The target is a LacI regulatory protein from Neisseriales, possibly a single domain of it: MKSWQELLKAAIERSSIAKVAGELGYSRTTISLVNAGKYPGDTRHVERRIYELYSRIACPFTGNEISSQQCAERSSGSAPTSNPRALKHWSFCQQCPKRPEDKEQEQ

The starting design is an 80-residue minibinder: DDDDDDDDVIVDDDFIREYAEDEGDAAEKNPKAKKALDMALAGKLSKKLIIKLVDAFAYLGPDEDEADELFDEILAEAES

Modelled complex:
Amino acid sequence: MKSWQELLKAAIERSSIAKVAGELGYSRTTISLVNAGKYPGDTRHVERRIYELYSRIACPFTGNEISSQQCAERSSGSAPTSNPRALKHWSFCQQCPKRPEDKEQEQ
Amino acid sequence: DDDDDDDDVIVDDDFIREYAEDEGDAAEKNPKAKKALDMALAGKLSKKLIIKLVDAFAYLGPDEDEADELFDEILAEAES
């Protein structure tokens, strides 16, 4: 379990401040200040967003740690009928209490 | 966190000048943001209001309504 600061620094190392800011929905300047520890304001909204995108979730079905983004991808979309194990996993995730909240789905 | 810590969370004239350069594009797109930033550069905002300004600019991306409210508060307090 990593802190939001560790998650942010790792994400920036894997890509860049500009790309991470775009993924989180913030300006590059905001993320640069937060990452450097120079943001004078309240970081709680940034922390929450970082956890939403980059935190790892222990999946009860597989027992593996996955990102919340990976969990959302596996639990959404059409049932994968060509792979019986994937279908079981997808079906299990539909009722999983750790499933990310559905927001603003297009229907 | 109680640490007075280090040198890194300082809201002074140098900070706000650099911040204004970095966020200038966002300020051009939002008249309230531009006005508030100009007041900060002119030395018309307290340290408390400058911190609120930074939060307002951060909210421009994820929550424009929250940002708008923050800018309104900053401008109202600066003129009171």

The site includes the target's helical residues T29, T30, L33 and H45, with loops at G25 to S27 and G37 to D42. The binder's V9, V11, F15, I51 and V54 gather around target P40. From binder helix 2, Y19, D22 and E23 meet target T29, while helix 4 lays D55, A58 and Y59 along target Y39 to H45. All structures and binding effects here are computed, not measured, and may be mistaken.

Round 1 makes V11T+V54W in the binder, where both valines touch target P40 and V54 also meets Y39. The variant is far less likely to bind than the start, by the model. It has no reliable placement on the target. Threonine brings a hydroxyl to a nonpolar contact and tryptophan adds considerable bulk, so either could disturb the fit around P40.

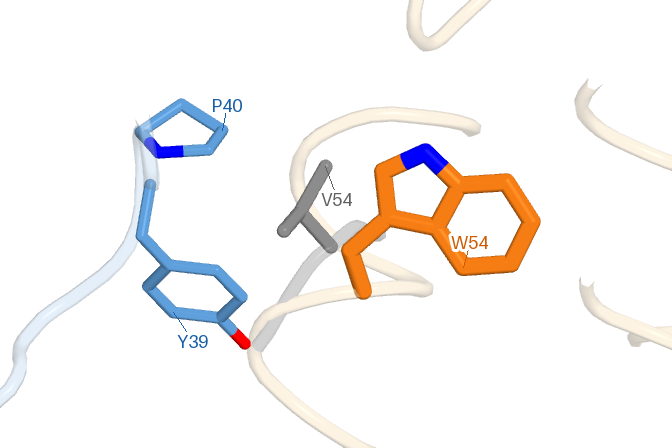
V54W is shown near target Y39 and P40, with the old side chain gray, the new one orange and target residues blue. Throughout, dashed lines are the polar contacts of just the one model drawn; only those that persist from model to model count as bonds in the text.

In round 2, D8G+I10D+D22E+D25E changes binder D22, which rests against target T29, and three positions without lasting contacts. The set is predicted to be tolerated, with no real gain, and is not kept. E22 still meets T29, suggesting room for a slightly longer side chain.

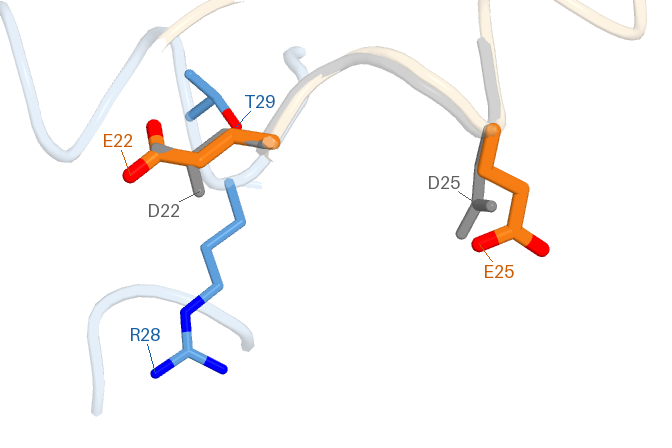
D22E and D25E are shown with target R28 and T29.

Round 3, D22Y+A58Y, replaces the aspartate beside target T29 and the alanine against target T30 and Y39. The predicted effect is strongly negative. No dependable complex emerges. A ring may well overfill the space that alanine's methyl occupies, although Y22 could also be responsible.

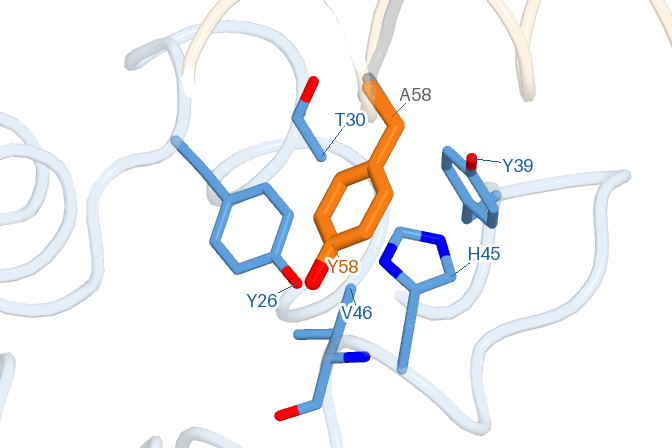
A58Y is overlaid on the earlier design's pose, among target Y26, T30, Y39, H45 and V46.

V9P+E23D follows in round 4. Binder V9 touches target P40, and E23 hydrogen-bonds to target S27 while leaning on T29. This is a much poorer predicted binder, whose position on the target is uncertain. Proline may distort helix 1, and the shorter aspartate may fall short of S27.

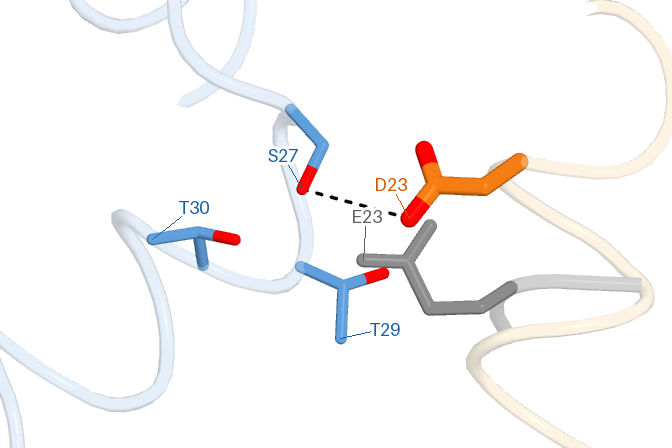
E23D is shown with target S27, T29 and T30.

Round 5 tries D1S+I10L at two binder positions that have no regular contact with the target. The pair gives a better predicted binder and becomes the running best. S1 makes no lasting contact, while L10 grazes target K38. Leucine may suit helix 1 better than branched isoleucine, but so light a contact explains little.

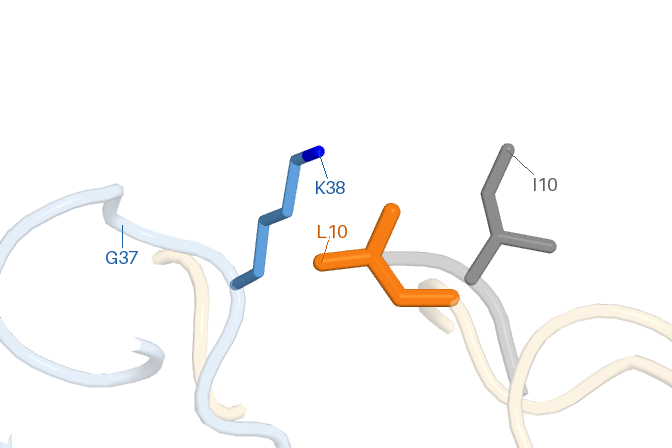
I10L is shown beside target G37 and K38.

Round 6 combines E23M+I51M+D55E+A58Q. Binder E23 bonds to target S27, I51 touches P40, and A58 meets T30 and Y39; D55 lies against G41 and hydrogen-bonds to Y39 and the D42 backbone. Together these are predicted to be severely damaging. The model cannot place the variant convincingly. Methionine cannot reproduce the glutamate's hydrogen bond, and longer side chains at 55 and 58 may crowd the site.

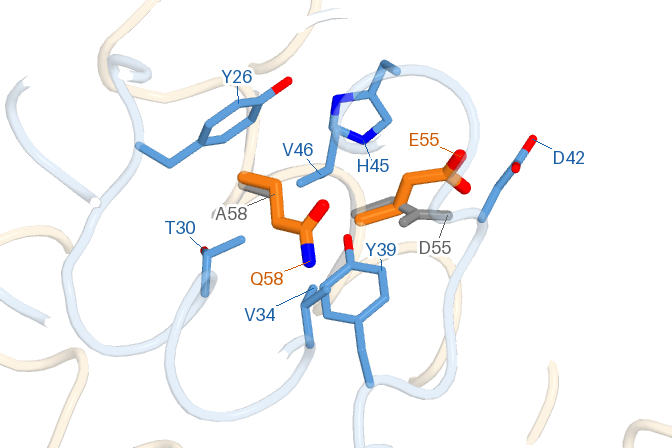
A58Q and D55E are overlaid on the earlier pose, near target residues including T30, Y39, D42 and H45.

In round 7, F15Y+I51Y+V54E+Y59L alters three binder residues around target P40, along with the tyrosine against target H45. By the model, binding becomes much less likely. No trustworthy pose remains. Hydroxyls and a charge would be costly to bury against proline, a plausible cause that says little about Y59L itself.

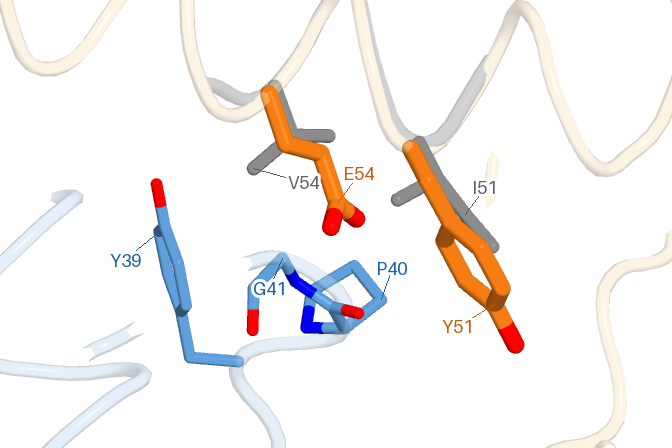
V54E and I51Y are overlaid on the earlier pose beside target Y39, P40 and G41.

Round 8 brings D6Y+D22L+Y59L+G61R. In the running best, D6 has no lasting contact, D22 touches target T29 with a backbone hydrogen bond, Y59 meets target H45, and G61 brushes target G25. The predicted effect is positive, and all four substitutions carry forward. R61 now lies along target Y26 and S27, L22 and L59 keep their partners, though without the bond to T29, and Y6 stays clear. The arginine's reach and a nonpolar neighbor for T29's methyl may both help, but neither is tested alone.

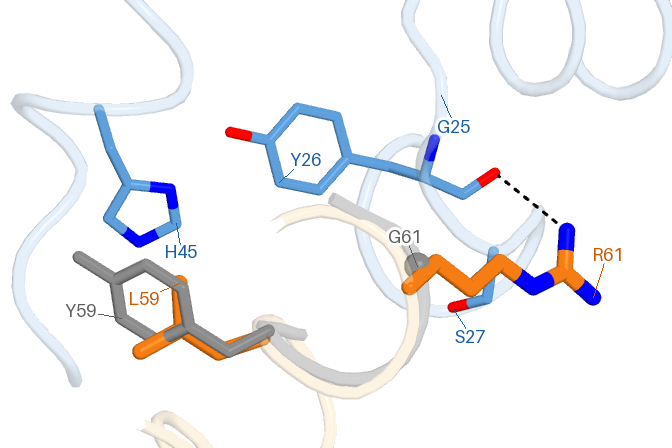
G61R and Y59L are shown with target G25, Y26, S27 and H45.

F15M+L22Y+P62N, in round 9, replaces the binder's ring against target L33 and P40, its leucine at T29 and its proline at Y26. The result is a far poorer predicted binder. Its docking is unresolved. Tyrosine at 22 again accompanies a collapse, but losing the flat phenylalanine or the rigid proline could be enough.

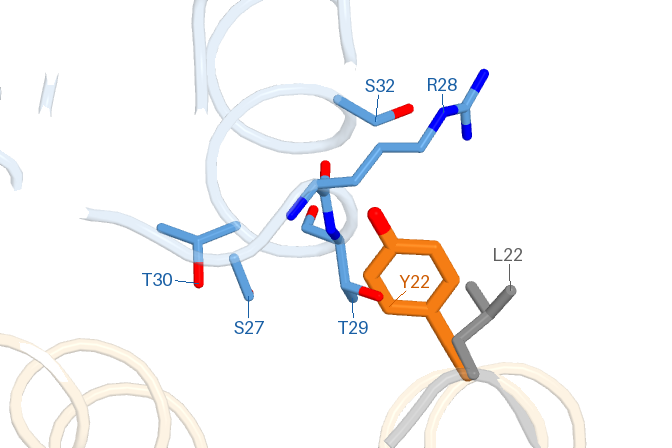
L22Y is overlaid on the earlier pose, near target S27 to T30 and S32.

Round 10 makes D2N+L41K, in the binder's opening loop and helix 3, where neither residue engages the target. The variant is about as likely to bind, by the model, and the running best stands. The new side chains also stay out of the interface, which probably accounts for the indifference.

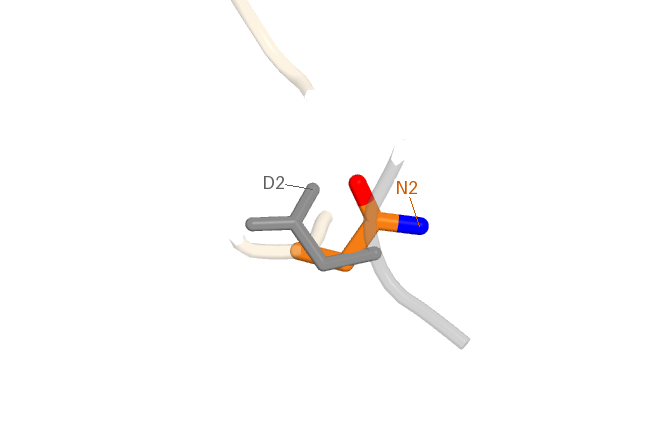
D2N is shown, with no target residue near enough to draw.

For round 11, E23L+I51L+L59F changes the binder's contacts with target S27 and T29, P40, and H45, respectively. The combination is predicted to be very damaging. The binder finds no credible pose. Leucine at 23 cannot hydrogen-bond to S27 through its side chain, and the altered shapes at 51 and 59 may add to the loss.

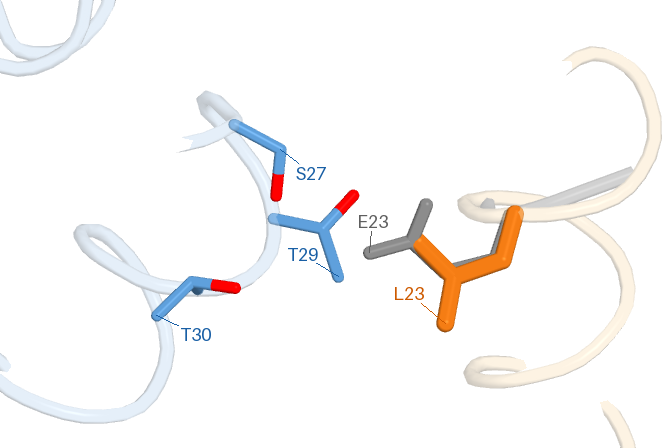
E23L is overlaid on the earlier pose with target S27, T29 and T30.

Round 12 is V9A+I51W. Binder V9 by now lies along target K38, Y39 and P40, and I51 touches P40. Their predicted effect is sharply negative, with no secure placement of the binder. Alanine would cover less of the target's loop, while tryptophan could push that loop away.

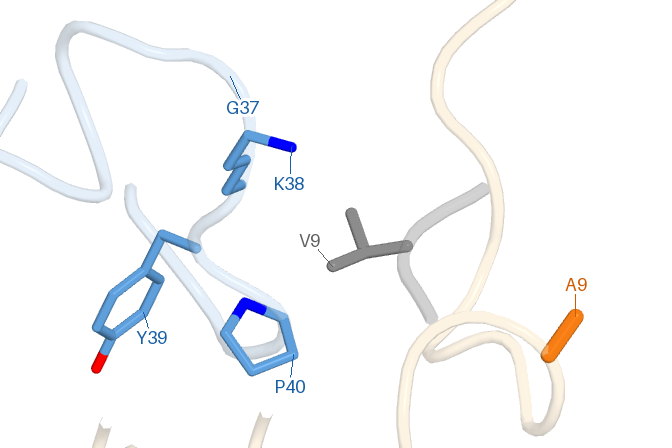
V9A is overlaid on the earlier pose beside target G37 to P40.

Round 13 joins Y19M+E23G+I51V+L59F. Binder Y19 spans target T29 and L33, E23 bonds to S27, I51 meets P40 and L59 meets H45. The model rates this variant far less likely to bind. It offers no pose firm enough to inspect. Glycine removes a hydrogen-bonding side chain and may loosen helix 2, while M19 and V51 offer less surface.

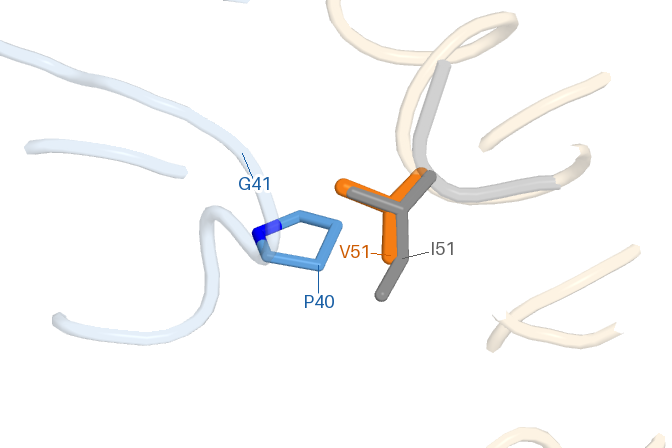
I51V is overlaid on the earlier pose near target P40 and G41.

In round 14, D8G+D55N pairs a binder position lacking regular contacts with the aspartate that bonds to target Y39 and the D42 backbone. It is a poorer predicted binder. N55 retains those bonds and the contact with G41, so the contacts do not explain the drop. Since D8G appeared in a neutral round, suspicion falls on the lost charge: a carboxylate usually accepts stronger hydrogen bonds than an amide.

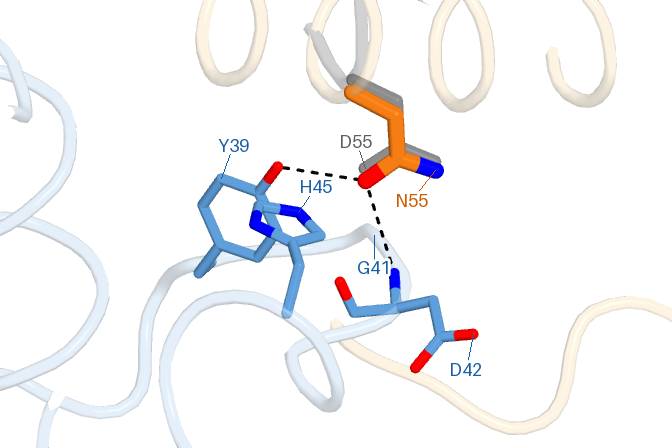
D55N is shown with target Y39, G41, D42 and H45.

Round 15, D55N+R61H, changes the same aspartate together with the arginine lying along target Y26 and S27. This pairing is predicted to be highly damaging. N55 again keeps its contacts and L22 gains a backbone hydrogen bond to target T29, but H61 reaches only S27. The steeper fall than in round 14 suggests that the arginine's length or charge matters.

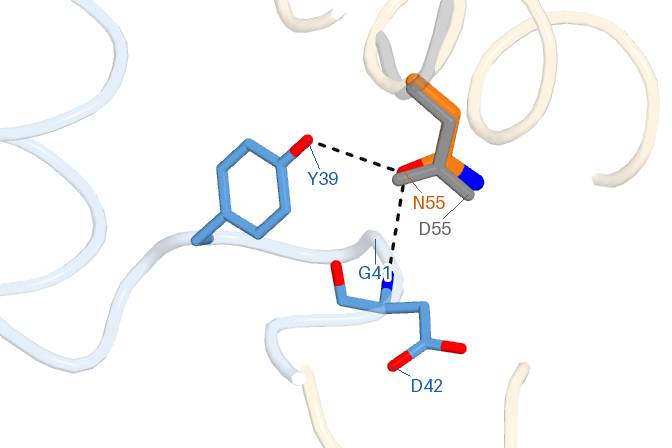
D55N is shown beside target Y39, G41 and D42.

D5V+L59V makes up round 16. Binder D5 skims target P40 and G41, and L59 sits against target H45. The variant is much less likely to bind, by the model. V5 loses that light contact and V59 only just reaches H45. Valine may be too short at 59, and is less suited to a helix, though D5V could contribute.

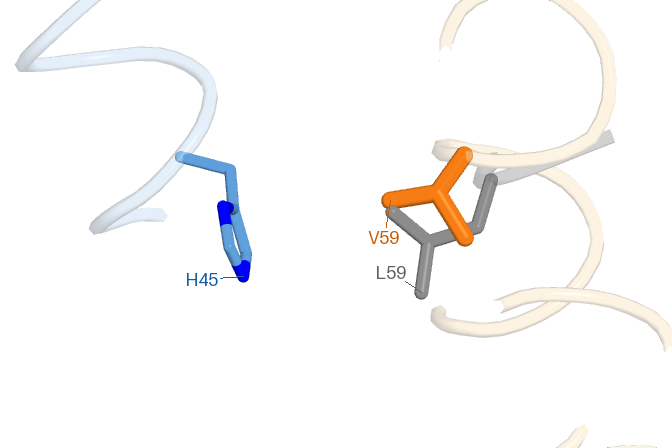
L59V is shown with target H45.

Round 17 introduces D2N+D12T+E64P, all at binder positions without persistent target contacts. The set is predicted to be advantageous and becomes the running best. None of the new residues engages the target, but L10 settles against target K38 and P40 as V9 leaves them, and R61 no longer rests against Y26. The effect is probably indirect. T12 may rearrange the loop after helix 1, or P64 may steady the start of helix 5; D2N was previously part of a neutral pair.

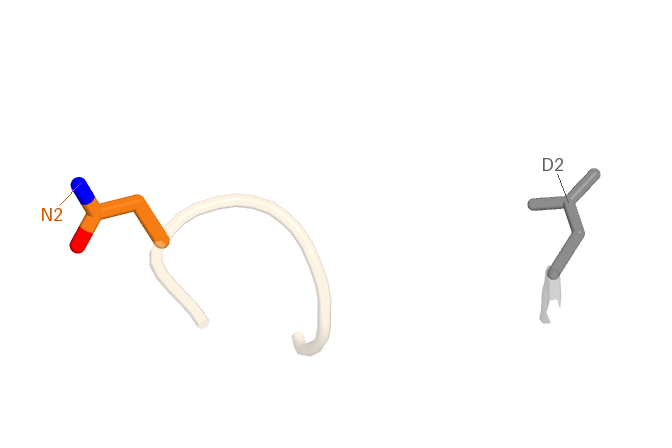
D2N is shown with the old binder overlaid on the new pose and no target residue close enough to draw.

Round 18 tries D7G+D68M, in binder helices 1 and 5, where neither aspartate has a regular target partner. The predicted effect is essentially neutral, and the pair is not kept. G7 brushes target P40 and M68 stays clear, apparently adding little.

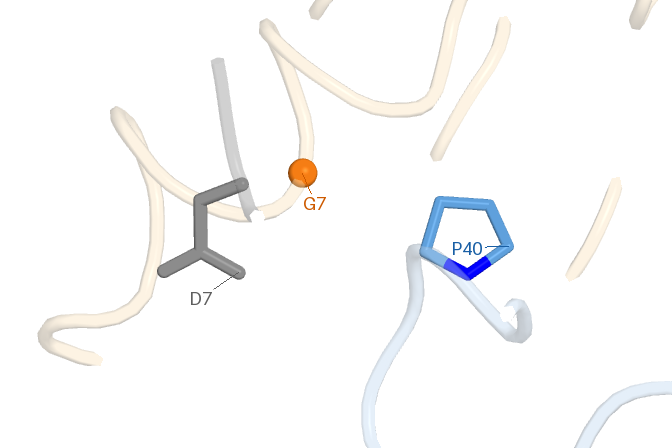
D7G is shown near target P40, with the old binder overlaid on the new pose.

The best design is that of round 17, carrying D1S+D2N+D6Y+I10L+D12T+D22L+Y59L+G61R+E64P. It is a far better predicted binder than the start, with a confidently modelled interface.

Its sequence is: SNDDDYDDVLVTDDFIREYAELEGDAAEKNPKAKKALDMALAGKLSKKLIIKLVDAFALLRPDPDEADELFDEILAEAES

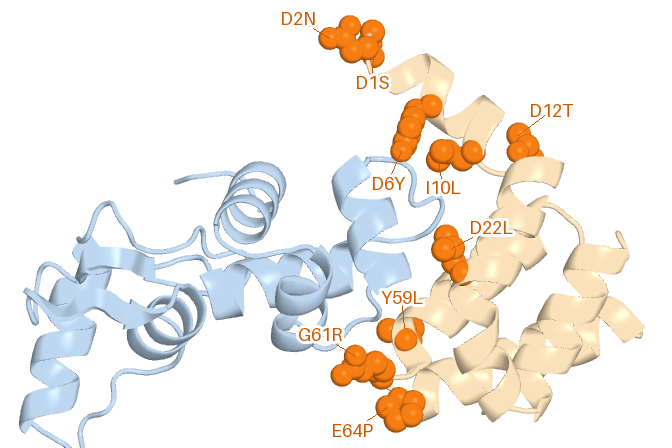
The final complex has the target in pale blue, the binder in pale orange and side chains that differ from the start as orange spheres.

For this target, the predictions favor a close nonpolar fit around P40, supplied by binder L10, V11, F15, I51 and V54, with small A58 against target T30 and Y39. They favor keeping two acidic side chains: binder D55 for target Y39 and the D42 backbone, and E23 for S27. Binder Y19 covers target T29 and L33, while position 22 accepts aspartate, glutamate or leucine. At the edges, the preferred design has leucine at 59 against target H45, and R61 and P62 at target Y26, where the arginine hydrogen-bonds to the backbone.

The predictions argue against bulky or polar replacements around P40, enlarging A58, tyrosine at 22, valine or phenylalanine at 59, and replacing E23, I51 or D55, even conservatively. Every round combines substitutions, so these warnings rest on recurring patterns and chemistry, with no single residue proven responsible. Binder positions outside the interface are more forgiving, and changing them can improve predicted binding while the central contacts stay intact.